The target was a carboxymuconolactone decarboxylase family protein from Lactobacillus. Its binding site was a largely helical surface with adjoining loops, and the binder was an antibody Fv, numbered here sequentially along each chain.

Target sequence: MSIKDEAQAAHANLLAKTDPEALERINHFAFDELQNDVDLPDRTKMLSTLAYLLGCQGLDEYKIMLPVALDNSVSPVGAKEVLYQAPDYLGLSRVLPFFKATNDILTARGIKLPLAG

Starting design: VH: DVQLQESGPSLVKPSQTLSLTCSVTGDSFTYNSWSWIRKFPGNRLEYMGYVSFTGSAKYNPSLKSRISITRDTSKNQYYLDLNSVTTEDTATYYCANVPYEYWGQGTLVTVSA VL: DIVLTQSPATLSVTPGNSVSLSCRASQSVDDLFHWYQQKSHESPRLLIKYVSMRDSGIPSRFRGRGRGTRFRLSINSVETEDFGMYFCQQFYNGQATFGGGTKLEIK

Predicted complex (target, then binder):
């Protein structure tokens, strides 16, 4: 199961009944046309995706994509590093909700905090 | 605290379908993916597959023609169906989350005529 | 498939001595790598997660190290409750595999 498959399943859970044509167009543009993007390791793609969602304040999509990342290619330390780099660029107030969401998700998955170094 | 409990038959005849249930209790259901793992006689562990928190499933390629993992979020349960079993499917079956922090106690399933 | 090769298959040790267990991956798994202990008739117990992070309640005598393809579990001053099977596990790209195990037994 690829990152693409997980994202499409999450978007279908939201849109397939109510907006099937929009879902098809989102999937075509985001996944079919952009599949020829740069050959990056999955971990790099996922970390970049989490950083973009943080930057655009896409908290709901972040809560979907972080478990996908953790299932596949991103460790809890890696996910936290995205957050640690962000206050210098976004300001603490924009980052704090994502710290909370990340901590809630890690705890729900059985990962004890703080992370051991 | 999250707890997992496997349930299902302990004896299955060859060629039948092995069906198991994992019941999950606790607050960690929403963000977990849920896997099945089995341990053969001789202490070999095999990952079987998981169902994602989104409802998508991923399977070990060696089993993909025979396996189905599904969930019912309203009951907090996940299921394993393994078709066309043989005596080589005799094992202790465990449910576990991804990233494998929570495990059930395991249930021994014997496949025998 | 990513193959994990554990060595040795059996390790005999006198309590109080220290041991090291090896696990080699057929390709890089980054830090998506766990160690488990399993005693007879019990579920696997997570010892070390993400290469080096001890799980809650795991004694400090257990230590994990490694990166990429080569990983080690060290047990300093082995105690009698430490005997049993040890498994390494990777889950890079969501497909978990386990090593064949190392049996730690009393010498």
């Amino acid at each position: 199961m690829s990152i693409k498959d997980e994202a499409q399943a999450a978007h279908a859970n939201l849109l397939a009944k109510t907006d099937p044509e929009a879902l098809e167009r989102i999937n075509h543009f985001a996944f079919d046309e952009l599949q020829n993007d740069v050959d990056l390791p999955d971990r790099t793609k996922m970390l970049s995706t989490l950083a973009y969602l943080l930057g655009c304040q896409g908290l709901d999509e972040y809560k979907i994509m972080l478990p996908v990342a953790l299932d596949n290619s991103v460790s809890p330390v890696g996910a936290k590093e995205v957050l640690y780099q962000a206050p210098d660029y976004l300001g603490l107030s924009r980052v704090l909700p994502f710290f909370k969401a990340t901590n809630d998700i890690l705890t729900a998955r059985g990962i004890k905090l703080p992370l051991a170094g | 605290d999250v707890q997992l409990q496997e349930s299902g038959p302990s004896l299955v005849k060859p060629s039948q379908t092995l069906s198991l249930t994992c019941s999950v209790t606790g607050d960690s259901f929403t963000y977990n993916s849920w896997s099945w793992i089995r341990k053969f006689p001789g202490n070999r562990l095999e990952y079987m597959g998981y169902v994602s928190f989104t409802g998508s499933a991923k399977y070990n390629p060696s089993l993909k023609s025979r396996i189905s993992i599904t969930r019912d979020t309203s009951k907090n349960q996940y299921y394993l169906d393994l078709n066309s079993v043989t005596t080589e499917d005799t094992a202790t079956y465990y449910c576990a989350n991804v990233p494998y922090e929570y495990w059930g106690q395991g249930t021994l399933v014997t496949v025998s005529a | 498939d990513i193959v994990l090769t554990q060595s040795p298959a059996t390790l005999s040790v006198t309590p109080g001595n220290s041991v090291s267990l090896s696990c080699r991956a057929s390709q890089s798994v980054d830090d998506l790598f766990h160690w488990y202990q399993q005693k007879s008739h019990e579920s696997p117990r997570l010892l070390i997660k993400y290469v080096s992070m001890r799980d809650s309640g795991i004694p400090s005598r257990f230590r994990g190290r490694g990166r990429g393809t080569r990983f080690r579990l060290s047990i300093n001053s082995v105690e009698t409750e430490d005997f049993g099977m040890y498994f390494c596990q990777q889950f890079y790209n969501g497909q978990a595999t386990f090593g064949g195990g190392t049996k730690l037994e009393i010498k």

All structures and changes in binding described here were computed, and none was checked by measurement. Binder residues are marked VH or VL, and their contact partners belong to the target.

The first mutant changed D to Y at VL position 31 and S to W at VL 56. The aspartate had hydrogen-bonded to S75, and the serine had rested against K112. The pair was predicted to destabilize the complex severely, and no reliable binding arrangement emerged. Either large ring may have crowded the interface.

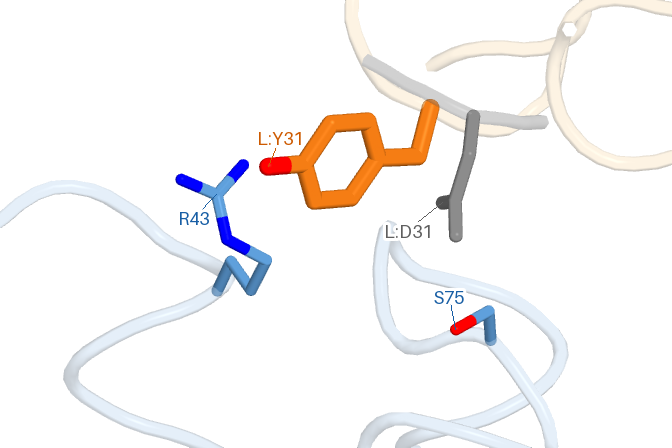
D to Y at VL 31 beside target R43 and S75, with the old side chain gray, the new one orange and target residues blue. Throughout, dashed lines are the polar contacts of just the one model drawn; the description keeps to bonds found in a majority of the models.

Next came Y to T at VH 102 and L to F at VL 32. The tyrosine had lain against R109 and G110, bonding to the G110 backbone, while the leucine touched S73 and S75. The modelled interface deteriorated. The phenylalanine added contact with V74, but the threonine held nothing consistently, probably being too short to replace the ring.

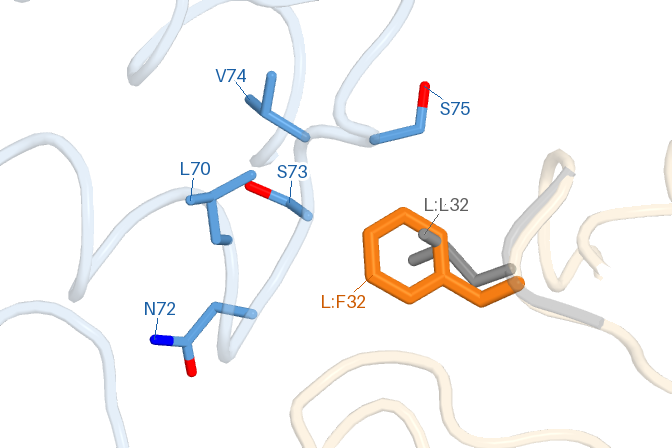
L to F at VL 32, with target L70 and N72 through S75.

S to N at VH 52, which touched E6, was paired with F to Y at VL 91, which grazed L70, D71 and N72. These edits were predicted to be harmless. Both new residues made only glancing contact, and gains elsewhere seemed to offset losses.

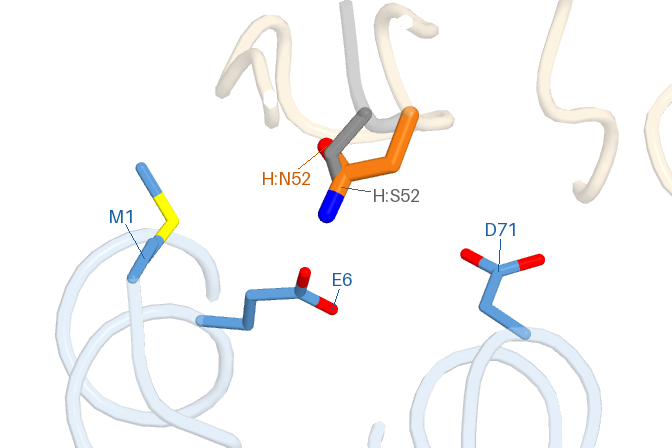
S to N at VH 52, with target M1, E6 and D71.

Another mutant combined S to N at VH 33, a hydrogen-bond partner of D71, with E to Y at VH 101, which lay against G110. It was inferior by the score and had no dependable pose. Both replacements were larger, so either might have fitted poorly.

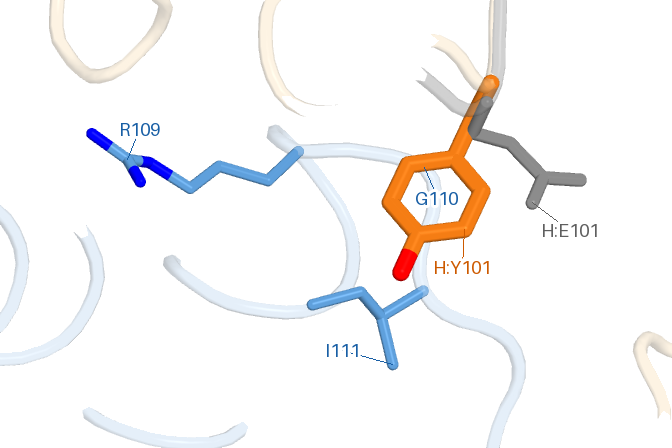
E to Y at VH 101, with target R109, G110 and I111.

The serine bonded to D71 changed again, S to E at VH 33, alongside L to P at VL 32, beside S73 and S75. The prediction was strongly harmful, with the binder's placement uncertain. Glutamate could have repelled D71, and proline could have distorted its loop.

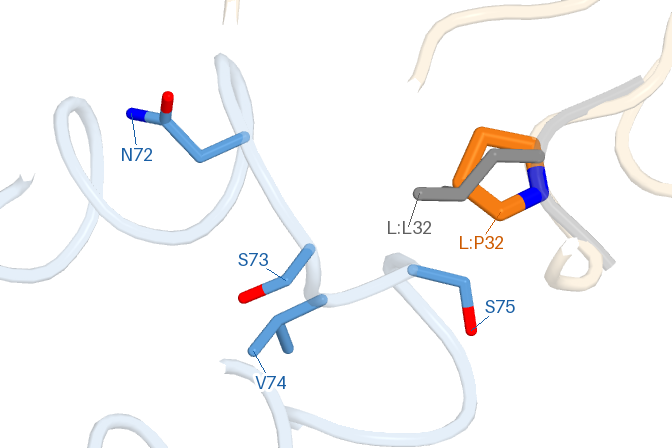
L to P at VL 32, laid onto the earlier design's pose, with target N72 through S75.

S to I at VH 28, which brushed A108, came with N to D at VH 32, which bonded to the A108 backbone and touched R109. The mutant was predicted to destabilize the complex, and its pose was unresolved. Aspartate lacks asparagine's hydrogen-bond donor, though the isoleucine could also have been responsible.

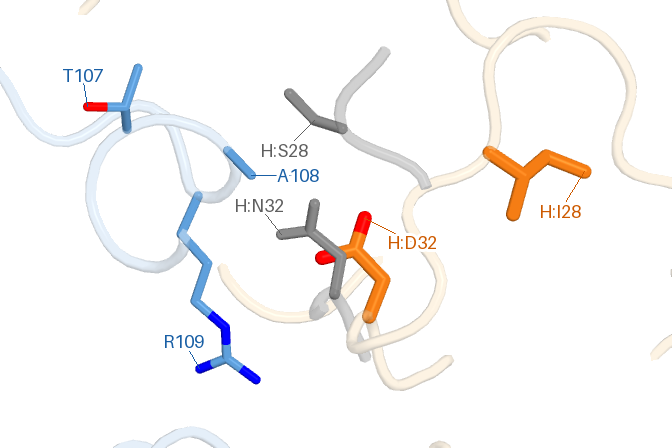
N to D at VH 32 and S to I at VH 28, with target T107, A108 and R109.

K to L at VH 58 replaced a lysine bonded to the M1 backbone, and D to V at VL 30 replaced an aspartate that skimmed R43. The score was essentially unchanged. Leucine touched M1 without the bond and valine settled against R43, while some VH contacts with A108 and R109 disappeared.

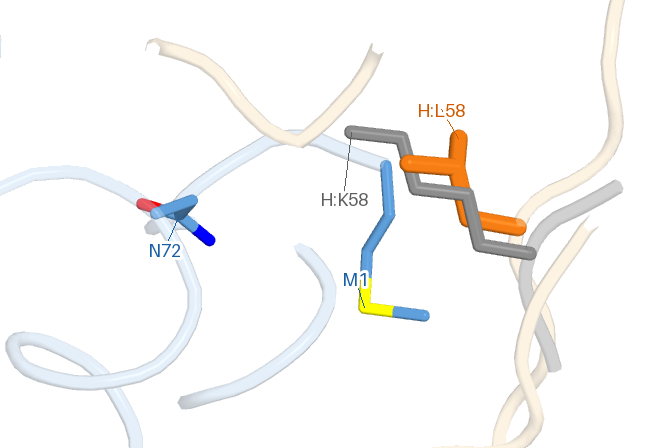
K to L at VH 58, with target M1 and N72.

The following mutant carried N to Y at VH 32, the partner of A108 and R109, and S to E at VL 56, next to K112. The modelled interface deteriorated sharply, leaving no trustworthy pose. Any attraction between glutamate and K112 was apparently insufficient, and tyrosine may have been too bulky.

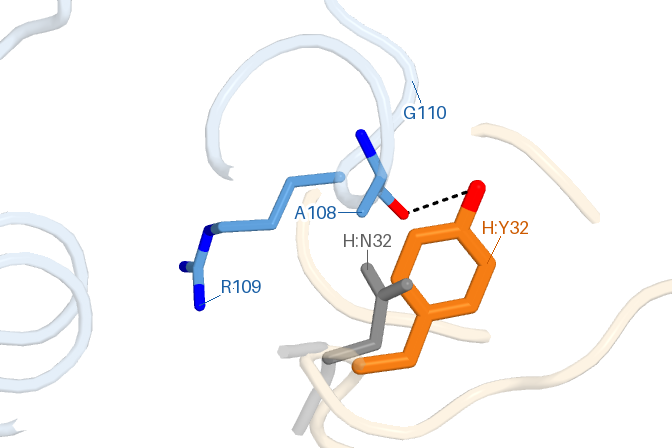
N to Y at VH 32, with target A108, R109 and G110.

P to L at VH 99, against R109, was joined by L to Y at VL 32, against S73 and S75. This mutant was far inferior by the score and could not be placed reliably. Losing proline may have loosened the VH loop, or the tyrosine may have lacked room.

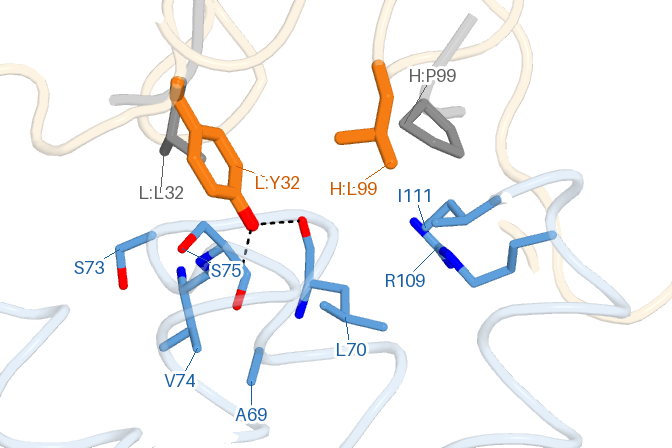
L to Y at VL 32 and P to L at VH 99, with target residues including S73, S75 and R109.

S to N at VH 33, the D71 partner, returned with M to L at VL 53, which lay against L115 and A116. The combination was predicted to be very harmful and gave no credible pose. All three mutants replacing VH S33 had fared poorly, suggesting a need for a small side chain there, although none changed it alone.

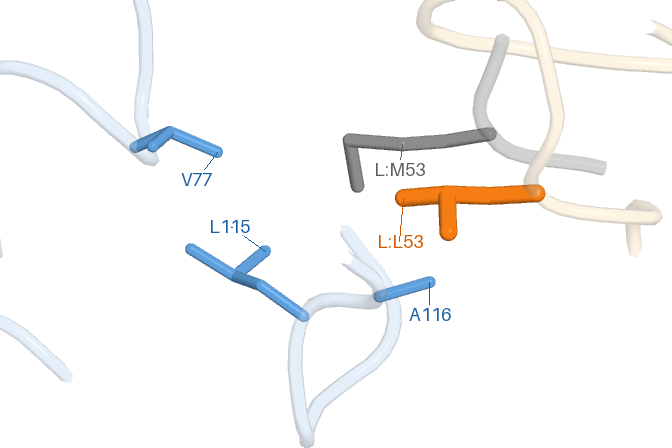
M to L at VL 53, with target V77, L115 and A116.

The starting sequence, still the working design, then received F to H at both VH 53 and VL 91. The former phenylalanine had nestled against I64, P67 and V68, and the latter grazed L70, D71 and N72. The modelled interface improved, and both edits were kept. VH H53 retained contact with I64 and P67 and bonded to the I64 backbone, so a polar ring plausibly suited this partly hydrophobic patch. VL H91 remained marginal, while VH K58 gained a bond to N72 and VH N97 lost its bond to R109.

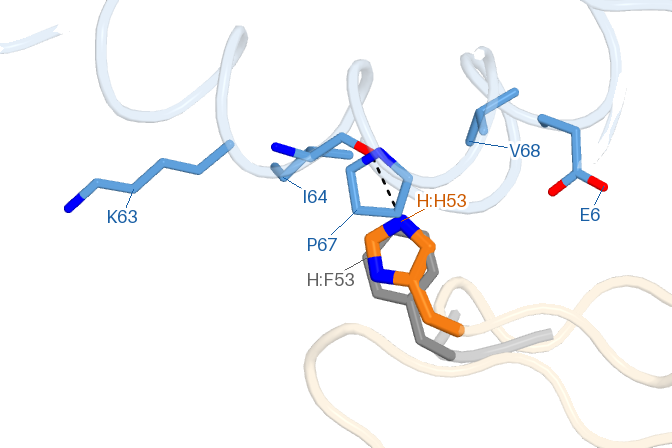
F to H at VH 53, with target E6, K63, I64, P67 and V68.

On this background, Y to N at VH 31 accompanied S to N at VH 52. The tyrosine had touched P67, I105 and A108 and bonded through its backbone to R109, while the serine now bonded to E6. The edits were predicted to be harmful. VH N31 made no lasting contact, and VH N52 only brushed E6 and D71. Since the position 52 edit had been tolerated earlier, losing the tyrosine's broad surface was the likelier cause.

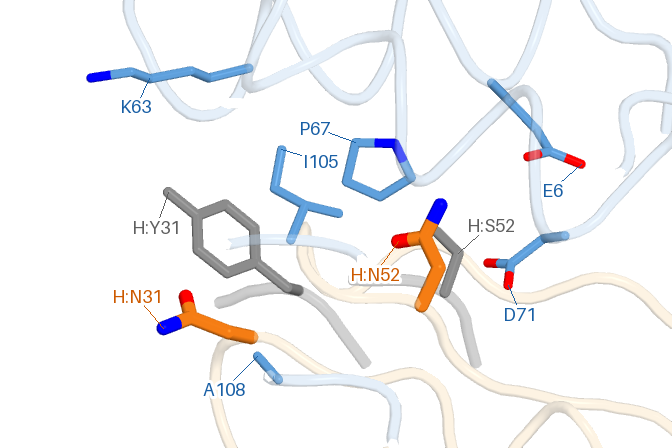
Y to N at VH 31 and S to N at VH 52, with target E6, K63, P67, D71, I105 and A108.

S to R at VH 56, bonded to E6, came with D to E at VL 30, at the fringe of R43. The modelled interface held level. Arginine spread across M1, D5, E6 and A9 without forming a salt bridge, perhaps merely compensating for the lost bond. The glutamate stayed peripheral.

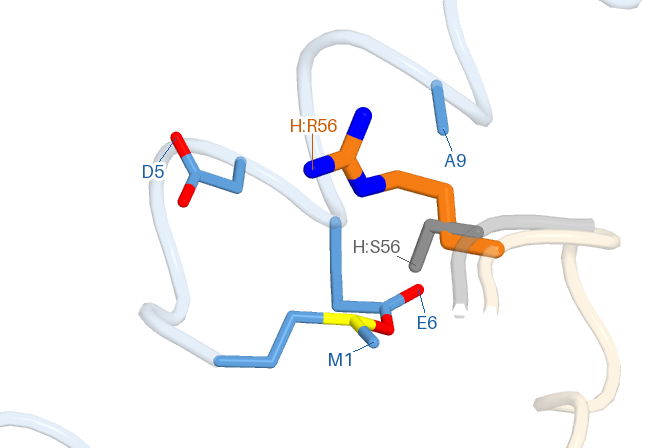
S to R at VH 56, with target M1, D5, E6 and A9.

N to E at VH 32, the A108 and R109 partner, was combined with Y to R at VL 92, which brushed N72. Together they were predicted to be harmless. Both new side chains made only faint contact. The asparagine's bond thus appeared dispensable here, and the contacts did not explain why glutamate fared better than aspartate had.

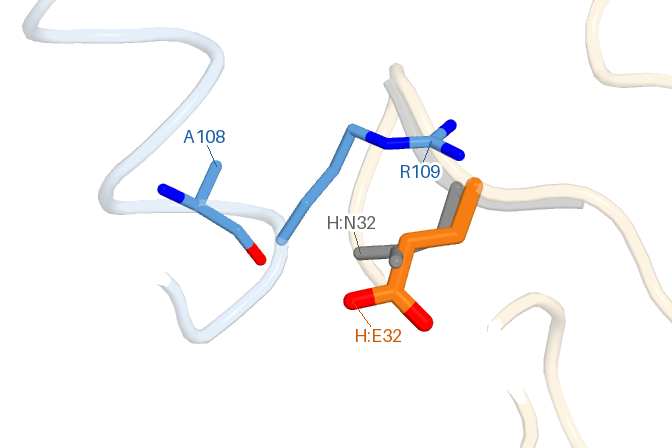
N to E at VH 32, with target A108 and R109.

S to V at VH 56, the E6 partner, was paired with N to R at VL 93, which bonded to S73 and, backbone to backbone, to N72. The mutant was superior by the score and became the working design. Arginine kept the backbone bond and formed a salt bridge with D42, valine rested on E6, and VH N97 regained its bond to R109. The charge pair was a plausible contributor, though its effect was not isolated.

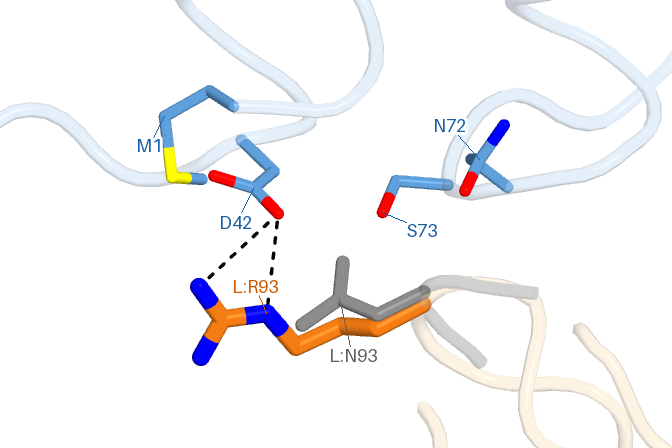
N to R at VL 93, with target M1, D42, N72 and S73.

V to N at VH 98 was made with K to N at framework position VL 49. The valine had touched D71 and bonded through its backbone to R109, and the lysine had bonded to the G110 backbone. The pair was predicted to stabilize the complex and was kept. VH N98 preserved the R109 bond and added one to D71, whose carboxylate probably preferred an amide to a hydrocarbon neighbor. VL N49 only grazed I111.

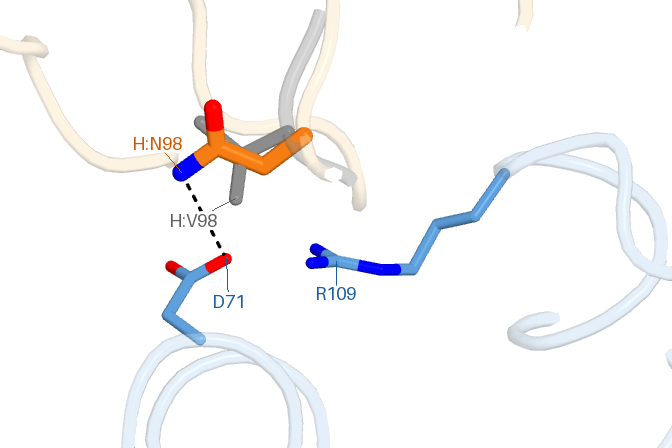
V to N at VH 98, with target D71 and R109.

That mutant was the best overall, far superior to the start by the score and with a confidently modelled interface. It carried VH H53, V56 and N98 and VL N49, H91 and R93. In this model, VL H91 also bonded to the L70 backbone.

Final design: VH: DVQLQESGPSLVKPSQTLSLTCSVTGDSFTYNSWSWIRKFPGNRLEYMGYVSHTGVAKYNPSLKSRISITRDTSKNQYYLDLNSVTTEDTATYYCANNPYEYWGQGTLVTVSA VL: DIVLTQSPATLSVTPGNSVSLSCRASQSVDDLFHWYQQKSHESPRLLINYVSMRDSGIPSRFRGRGRGTRFRLSINSVETEDFGMYFCQQHYRGQATFGGGTKLEIK

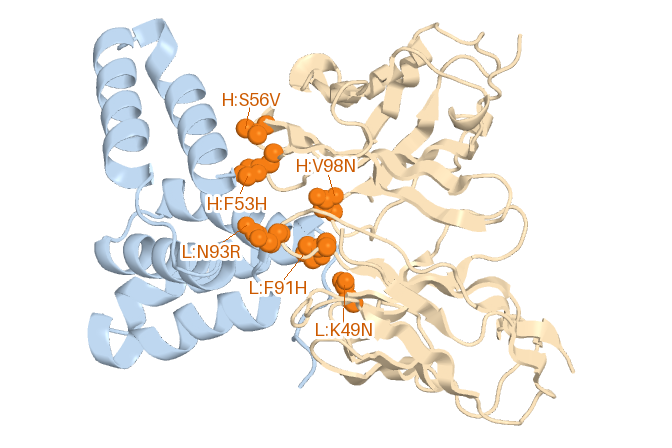
The whole final complex, with the target pale blue, the binder pale orange and side chains differing from the start as orange spheres.

The predictions favored a binder that met this target's acids and exposed backbone with compact polar groups: serine at VH 33 and asparagine at VH 98 for D71, and histidine at VH 53 for the I64 backbone. A long, positive side chain at VL 93 suited D42. Tyrosines at VH 31 and 102 covered the region from I105 to G110, while VL D31, L32 and M53 held S75, S73 and the L115 end. The predictions disfavored shrinking those tyrosines, enlarging VH 33, or putting rings at VL 31, VL 32 or VH 32, with the caution that every edit was judged as part of a pair.